Minibinder substitutions at the terminal segments of a MaoC family dehydratase

The surface covered by the binder lay mainly at the two ends of the target chain, where loops and short stretches of strand offered exposed backbone among polar and charged side chains. The target was a MaoC family dehydratase from Sphingorhabdus lacus, possibly a single domain of the protein, and the binder was a 66-residue minibinder. Every structure and every effect on binding described here was predicted by computation, and none was measured.

Target sequence: MAGRYFNQWKIGDTVVHEIRRTVTETDNLLFSVMTHNPQPLHIDAEAARASEFGQILVNGTFTFSLMVGLSVGDTTLGTLVANLGYDKLVMPKPVFIGDTLRAETEVVGLKDSKSRPGAGVVTFLHRCLNQRDELVCSCERSALLKRSETA

Starting binder sequence: GYETEKFIDEKGRVSYLVTEPDNGLTRADAKAFARRLHPDAFSIDVSKNKKTRTYTAFVVPKDSLQ

In silico complex, binder last:
């Protein structure tokens, strides 16, 4: 897998990322502890069992991070200058331990960078879906990408 | 058959714009087309453009990994 340059993207381009990931108990616990998130819903099975979910709820910020990570290999790997920001982050449905997640990415914006003439801004719409094809996470990511001269 | 256009970027990486007049082309078809021409590629990374309903197949050679 490899990233593409700014000028190799067009609005409406979509990528179906081929790597899928099953969320494990270790993933959720380690991420929550490492990021200092002590919500009982994520780390306390007794509290989670008593909740409306009936089981551990996977930390939504883990799901967000995984969604972006699943997109890297065939979008921005080796062509990224910097991430500029994330907008419209939503988690429409819960994620549980054992769910298998996949991602899709669409180019929804392109803008030349006047401050960096060798680069441009791509706005990606990232979508994360579970094994039942339900949307569990989405966001718009603005990425500053290198420009290819031969595009 | 397919209509194709070949591109080569500044690092020598090859990509193909793949179209079919009857719009029956799939991601798998575009991937198989590029794989046939580049059987030793590490991967064929495919995108579909939903506005033009075309595919771009990017050929990743084995020596492009970091």
């Amino acid at each position: 897998m490899a990233g593409r340059y700014f000028n190799q993207w067009k609005i409406g381009d979509t990528v179906v990322h081929e790597i899928r990931r099953t969320v494990t108990e270790t993933d959720n616990l380690l991420f929550s502890v490492m990021t200092h998130n002590p919500q009982p819903l994520h780390i306390d099975a007794e509290a989670a069992r008593a909740s409306e979910f009936g089981q551990i709820l996977v930390n939504g910020t883990f799901t967000f991070s995984l969604m972006v990570g699943l997109s890297v290999g065939d979008t921005t790997l080796g062509t990224l200058v910097a991430n500029l920001g994330y907008d419209k982050l939503v988690m429409p449905k819960p994620v549980f331990i054992g769910d298998t997640l996949r991602a899709e990415t669409e180019v929804v914006g392109l803008k030349d960078s006047k401050s960096r003439p060798g680069a441009g801004v791509v706005t990606f719409l990232h979508r994360c879906l579970n094994q039942r094809d339900e949307l569990v996470c989405s966001c718009e990511r603005s990425a500053l990408l290198k420009r290819s001269e031969t595009a | 058959g397919y209509e194709t256009e070949k591109f080569i970027d500044e690092k020598g990486r090859v990509s193909y714009l793949v179209t079919e007049p009857d719009n029956g082309l799939t991601r798998a078809d575009a991937k198989a087309f590029a794989r046939r021409l580049h059987p030793d590629a590490f991967s064929i990374d495919v995108s579909k453009n939903k506005k033009t309903r075309t595919y771009t197949a990017f050929v990743v050679p084995k020596d492009s990994l970091q």

In the starting model, the binder's third strand ran along the target's N-terminal region, pairing its backbone with target T14. A binder loop reached E149 and T150 near the target's C terminus, and K31 in the binder's helix formed a salt bridge with target E18. Each round made two substitutions in the baseline, the best binder found up to that point.

Round 1 combined E to W at position 10 with V to W at position 60, and was predicted to be strongly deleterious. The binder's loop residue E10 had hydrogen-bonded to the backbone of target E149 and T150, while V60, in the fourth strand, had rested against target M1 and A2. The variant had no reliable pose. Either large indole ring may have been hard to accommodate, and the baseline was kept.

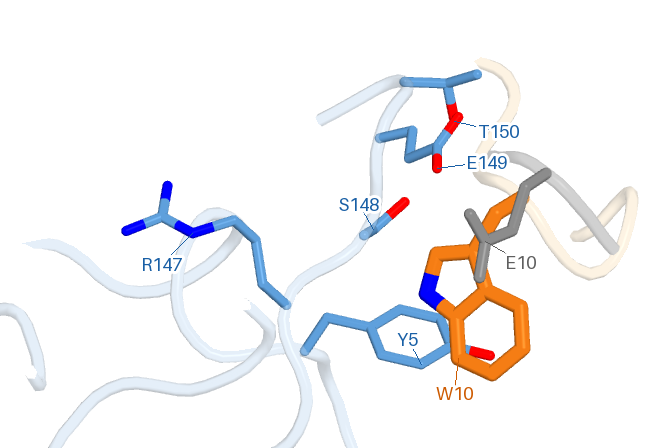
E to W at position 10, laid onto the earlier pose near target E149 and T150, with the old side chain gray, the new one orange and target residues blue. In every panel, a dashed line is a polar contact in that particular model; the discussion ignores those that don't recur across predictions.

Round 2 tried E to M at position 10 and K to E at position 48, a pair predicted to be deleterious. Methionine removed a possible repulsion from target E149, but also the carboxylate's hydrogen bonding. The second substitution reversed the charge of the residue whose backbone paired with target T14. No dependable complex emerged to separate these effects, and neither change was retained.

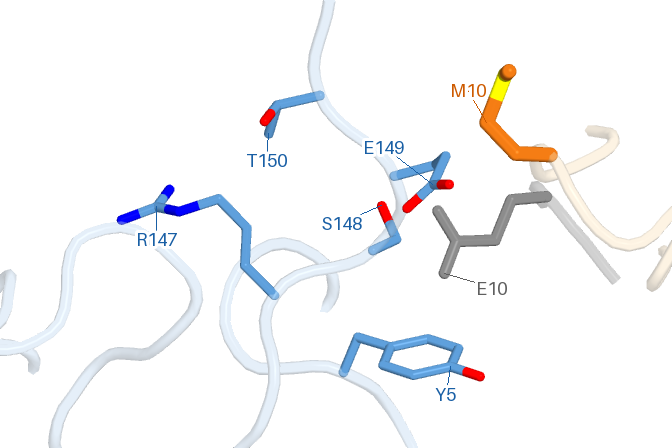
E to M at position 10, with target Y5 and R147 through T150.

In round 3, R to E at position 27 and K to R at position 51 were predicted to be strongly deleterious. The binder's R27 had reached from the helix to target V16, and K51 had touched target I11 from a loop. Shortening a side chain and reversing its charge was the more drastic change, but with the pose uncertain it could only be suspected. Both were discarded.

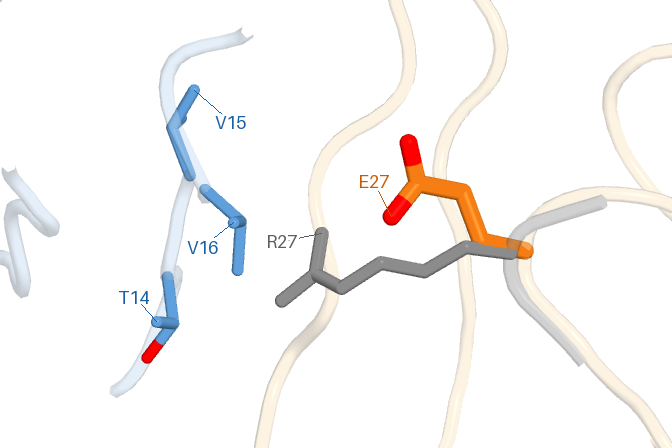
R to E at position 27, with target T14, V15 and V16.

Round 4 introduced D to T at position 45 and D to N at position 63, with a predicted beneficial effect. In the third strand, the binder's D45 had lain against target D74. Threonine kept that contact without the negative charge, and its branched side chain suits a strand, which may have outweighed the loss of contacts with target M1 and A2. Binder F42 now packed against target M1. Position 63 made no lasting contact, although its contribution could not be excluded. This variant became the baseline.

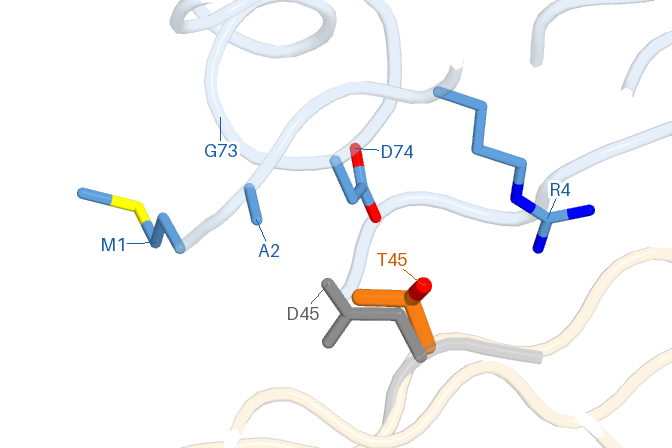
D to T at position 45, with target M1, A2, R4, G73 and D74.

For round 5, the prediction for F to M at position 42 with F to H at position 58 was strongly deleterious. The binder's F42 had covered target M1, while F58, in the fourth strand, had only grazed target A2 through R4 and Q8. Replacing both phenyl rings may have weakened packing at the interface or within the binder. The variant could not be placed with confidence and was dropped.

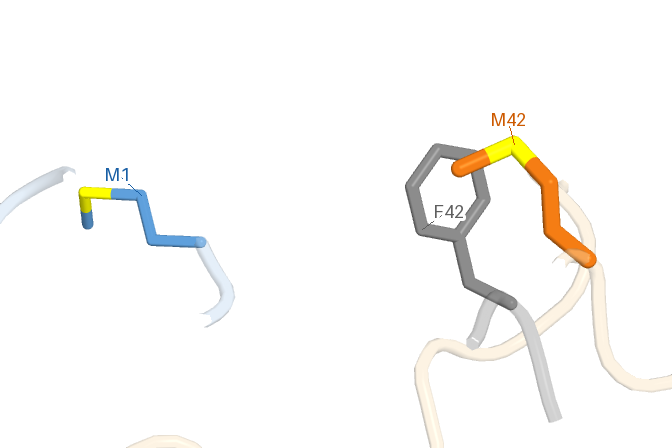
F to M at position 42, with target M1.

Round 6 paired A to G at position 57 with L to Q at position 65 and was predicted to be strongly beneficial. Neither position, one in the fourth strand and one in the tail, held a steady contact before or after. Elsewhere, binder K6 gained a backbone hydrogen bond with target A151 and binder F7 packed against target Q8, while binder D9 and E10 lost hydrogen bonds to target Q8 and S148. The effect appeared indirect, perhaps a shift in how the first strand sat. Both substitutions entered the baseline.

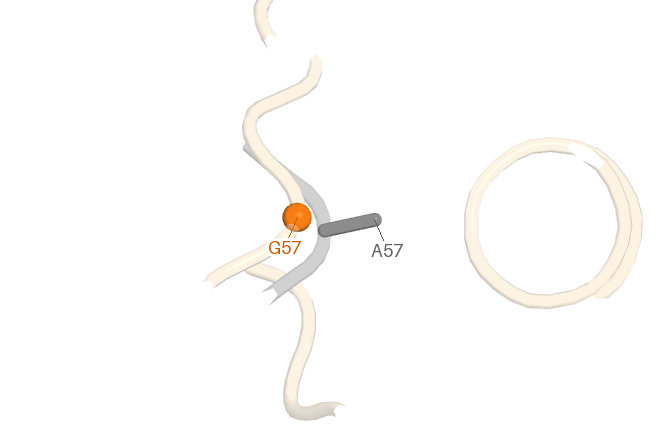
A to G at position 57, with no target residue close enough to be drawn.

In round 7, I to H at position 8 and N to S at position 49 had a deleterious predicted effect. Histidine preserved the first strand's backbone pairing with target E149 but lost a hydrogen bond to target S148. The binder's N49 had hydrogen-bonded to target D13 and the backbone of I11, and the shorter serine scarcely reached them. A new salt bridge between binder E10 and target K146 apparently did not compensate, so the baseline stood.

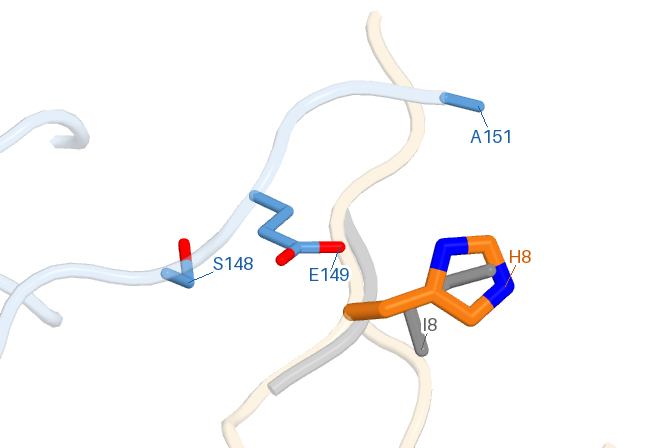
I to H at position 8, with target S148, E149 and A151.

Round 8, F to H at position 7 with S to M at position 43, was predicted to be neutral. Histidine still packed against target Q8 and S148, traded target E149 for T150 and added a hydrogen bond to S148, while binder I8 lost its own bond to that residue. Methionine touched target M1 as serine had. Gains and losses seemed to balance, and the pair was not adopted.

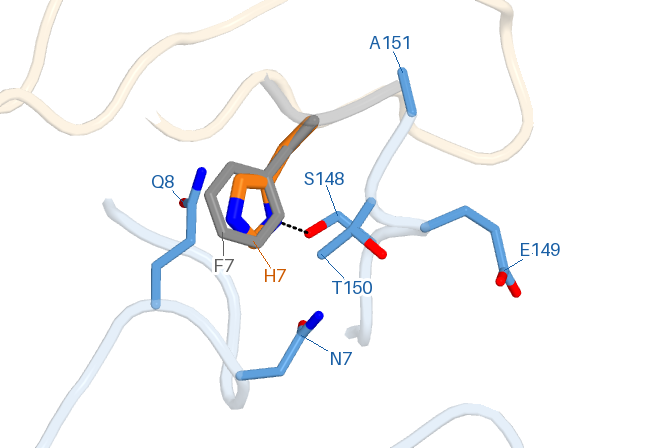
F to H at position 7, with target N7, Q8 and S148 through A151.

Round 9 made E to Q at position 10 and K to D at position 48, which were predicted to be strongly deleterious. The binder's E10 by then only brushed target K146, while K48 still paired with target T14. Aspartate is a poor strand former and, like the glutamate tried earlier, placed a negative charge near target D13. Either property might have disturbed the pairing, but no trustworthy pose was available to show it. The variant was rejected.

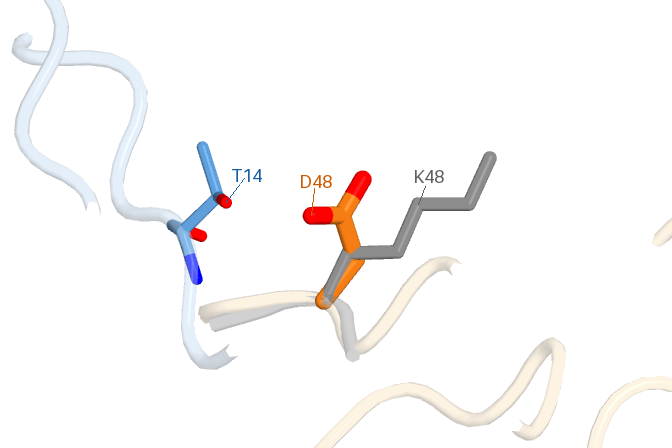
K to D at position 48, with target T14.

A neutral result was predicted in round 10 for R to H at position 27 with F to M at position 58. Histidine lost arginine's hydrogen bond to the backbone of target T14 and hardly touched V16. Methionine kept contact with target A2 and R4 but not G3 and Q8. New backbone hydrogen bonds, from binder D9 to target S148 and binder T45 to target R4, may have offset these losses. The baseline was unchanged.

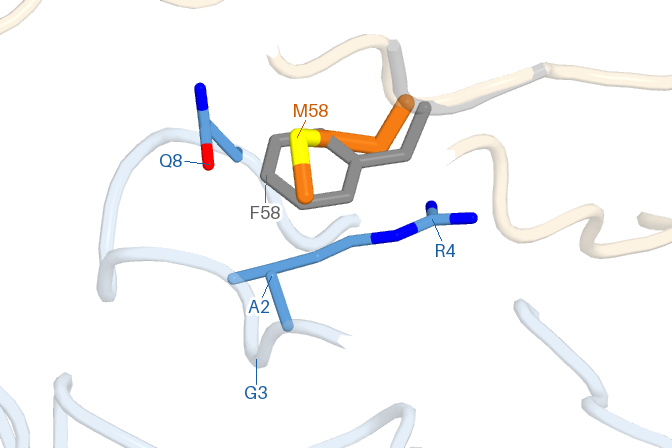
F to M at position 58, with target A2, G3, R4 and Q8.

In round 11, S to T at position 47 and F to V at position 58 were predicted to be strongly deleterious. The binder's S47 had hydrogen-bonded to target R4 and packed against D13, and F58 had also lain against target R4. Threonine's extra methyl group may have crowded this spot, or valine may have been too short to cover it. The pose became unreliable, and both were set aside.

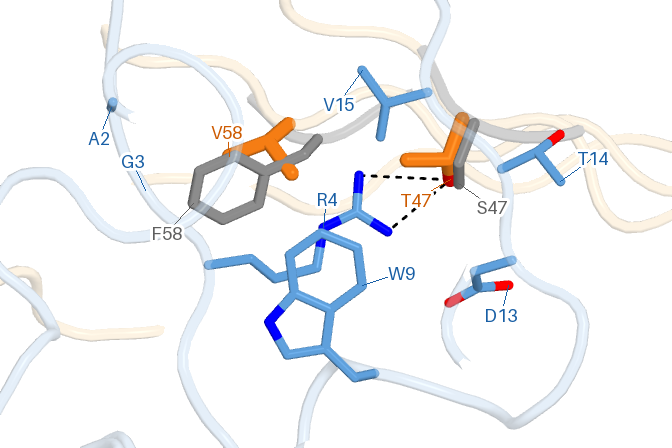
S to T at position 47 and F to V at position 58, with target residues including R4 and D13.

Round 12 tested E to Q at position 5 with N to R at position 49, and the predicted effect was strongly deleterious. The binder's E5 had no persistent contact, whereas N49 had fitted against target I11, G12 and D13. No convincing pose was found, and the baseline was kept. Together with the serine variant, this suggested that the site suited the length and hydrogen bonding of asparagine, though neither round changed it alone.

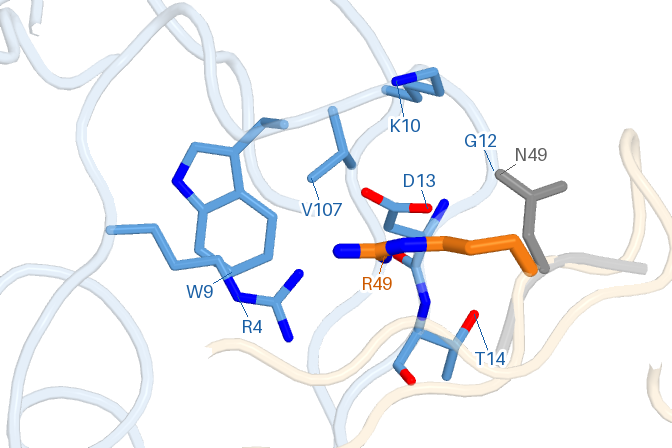
N to R at position 49, laid onto the earlier pose, with target residues including G12 and D13.

Round 13 brought S to H at position 47 and K to D at position 51, predicted together to be strongly deleterious. Histidine kept the hydrogen bond to target R4, added one to D13 and reached V15, while aspartate, like lysine, only skimmed target I11. However, binder R27 lost its bond to target T14 and binder S43 left target M1. The larger ring may have gained local contacts by displacing its neighbors, or the charge reversal may have been costly. Neither was kept.

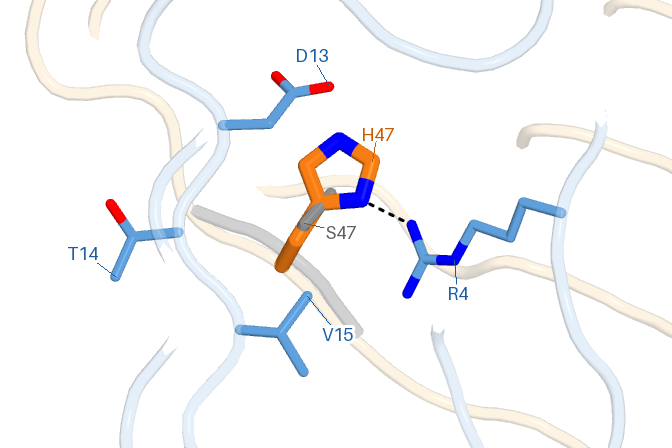
S to H at position 47, with target R4, D13, T14 and V15.

In round 14, S to G at position 43 and T to E at position 45 were also predicted to be strongly deleterious. Glycine gave up the contact with target M1 and probably made the third strand more flexible. Glutamate put a negative charge back beside target D74, a likely repulsion consistent with the earlier gain when aspartate was replaced. The baseline stayed in place.

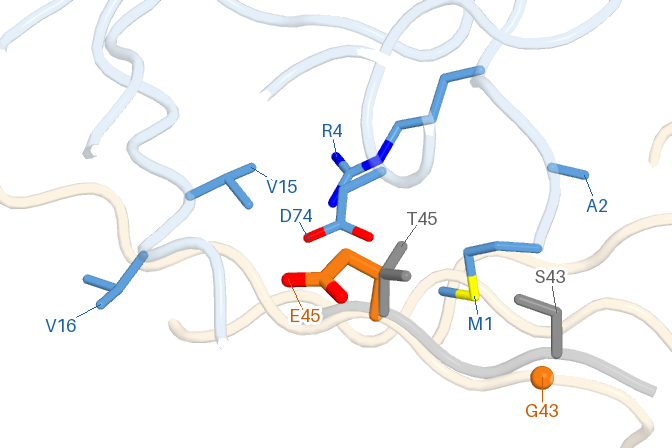
T to E at position 45 and S to G at position 43, with target residues including M1, R4 and D74.

Round 15 combined V to R at position 46 with K to D at position 51, for a strongly deleterious prediction. Both positions touched the target only faintly before and after, but binder R27 lost target T14 and V16, and binder S47 lost target D13. Arginine may have disturbed the packing between the binder's strand and helix. Aspartate at position 51 was also suspect, having now appeared in two poor variants. The pair was discarded.

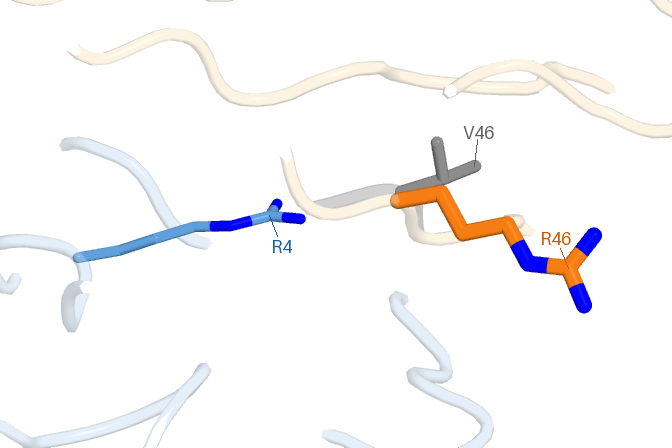
V to R at position 46, with target R4.

Round 16, I to V at position 8 and D to M at position 9, was predicted to be neutral. Valine maintained backbone pairing with target E149 but lost the contacts with S148 and A151. Methionine packed against target Y5 without aspartate's hydrogen bond. A salt bridge gained between binder E10 and target K146 may have made up the difference. These changes were not carried forward.

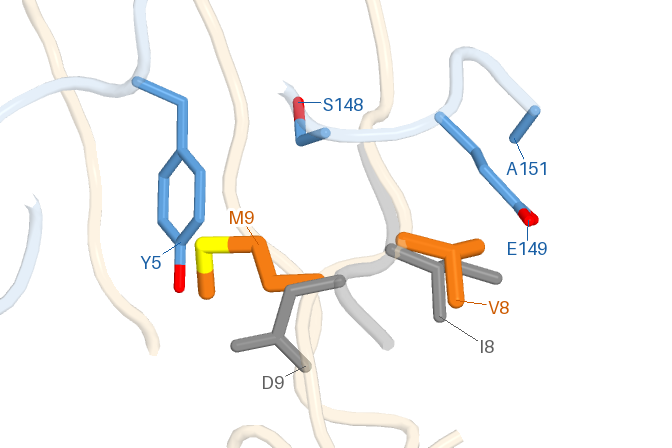
I to V at position 8 and D to M at position 9, with target Y5, S148, E149 and A151.

In round 17, K to R at position 50 with F to H at position 58 was predicted to be beneficial. Arginine, like lysine, made only slight contact with target G12. Histidine gave up target A2 and G3 but stayed against R4 and hydrogen-bonded to Q8, which a phenyl ring cannot do. Binder S43 also gained a bond to the backbone of target A2. The polar ring plausibly suited this polar patch, suggesting that round 5 had suffered from the loss of F42 or from its different background. Both substitutions joined the baseline.

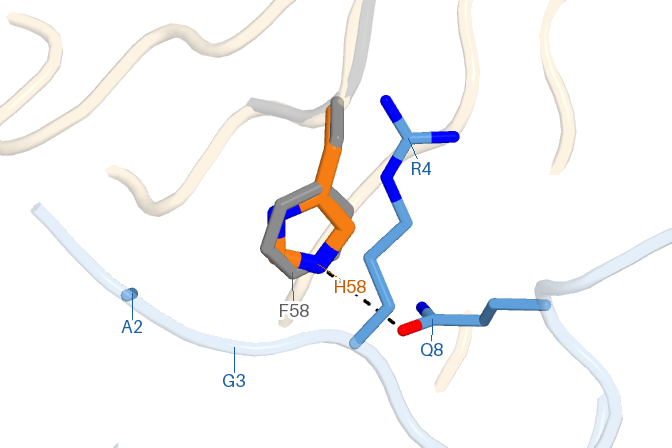
F to H at position 58, with target A2, G3, R4 and Q8.

Round 18 changed T to W at position 45 and R to T at position 50, and was predicted to be strongly deleterious. The binder's T45 had packed against target D74 while its backbone bonded to target R4, in a space perhaps too tight for tryptophan. Threonine also removed a positive charge from the loop beside target G12. No confident model of the complex resulted, and the baseline was retained.

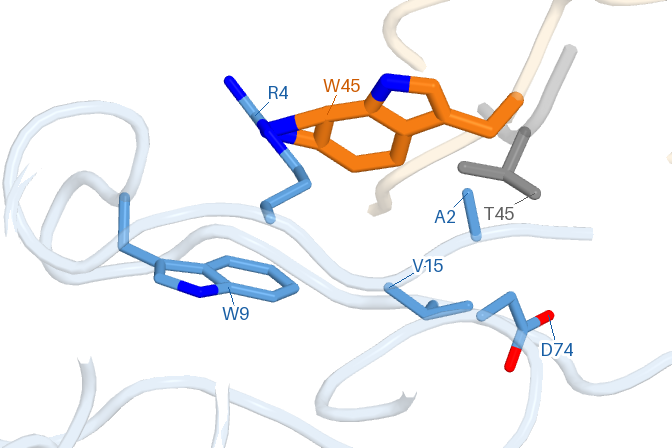
T to W at position 45, with target A2, R4, W9, V15 and D74.

In round 19, E to P at position 5 and K to L at position 48 were predicted to be strongly deleterious, and were not kept. The binder's E5 had only grazed target T150, but proline lacks a backbone NH and could have disrupted the first strand. Leucine replaced the lysine paired with target T14. As with both acidic replacements at position 48, the pose was uncertain, hinting that lysine mattered for more than its backbone.

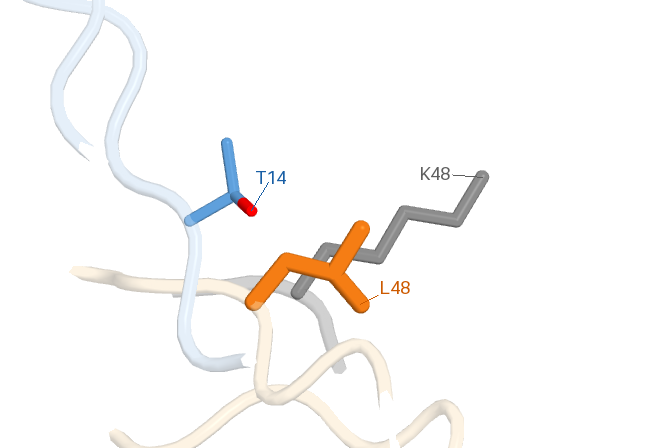
K to L at position 48, laid onto the earlier pose, with target T14.

The best design was the baseline established in round 17. It carried T45, R50, G57, H58, N63 and Q65, had a confidently modelled interface, and was predicted to bind much better than the starting design.

Final binder sequence: GYETEKFIDEKGRVSYLVTEPDNGLTRADAKAFARRLHPDAFSITVSKNRKTRTYTGHVVPKNSQQ

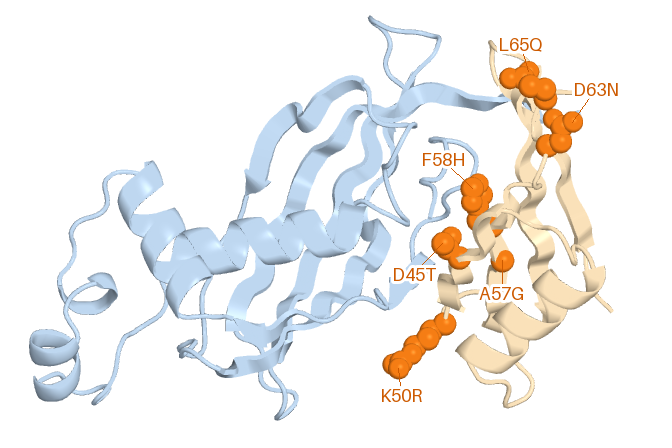
The final complex, with the target pale blue, the binder pale orange and the side chains that differ from the start as orange spheres.

The predictions favored a binder that held both ends of the target through backbone hydrogen bonds, with binder positions 6 and 8 pairing with target A151 and E149, and position 48 with target T14. Along the third strand they favored compact polar side chains: threonine at 45 beside target D74, serine at 47 against target R4, and asparagine at 49 against target I11 and D13. Histidine at 58 suited target R4 and Q8, and the helix added R27 against target T14 and V16 and K31 opposite target E18. Positions 7 to 9 tolerated some variation, and the largest predicted gain came from positions without steady target contact.

The predictions disfavored acidic residues at binder positions 45, 48 and 51, larger side chains at 45 through 47 and at 49, and the replacements tried for E10 and K48. Because substitutions always came in pairs, each of these preferences remained an inference.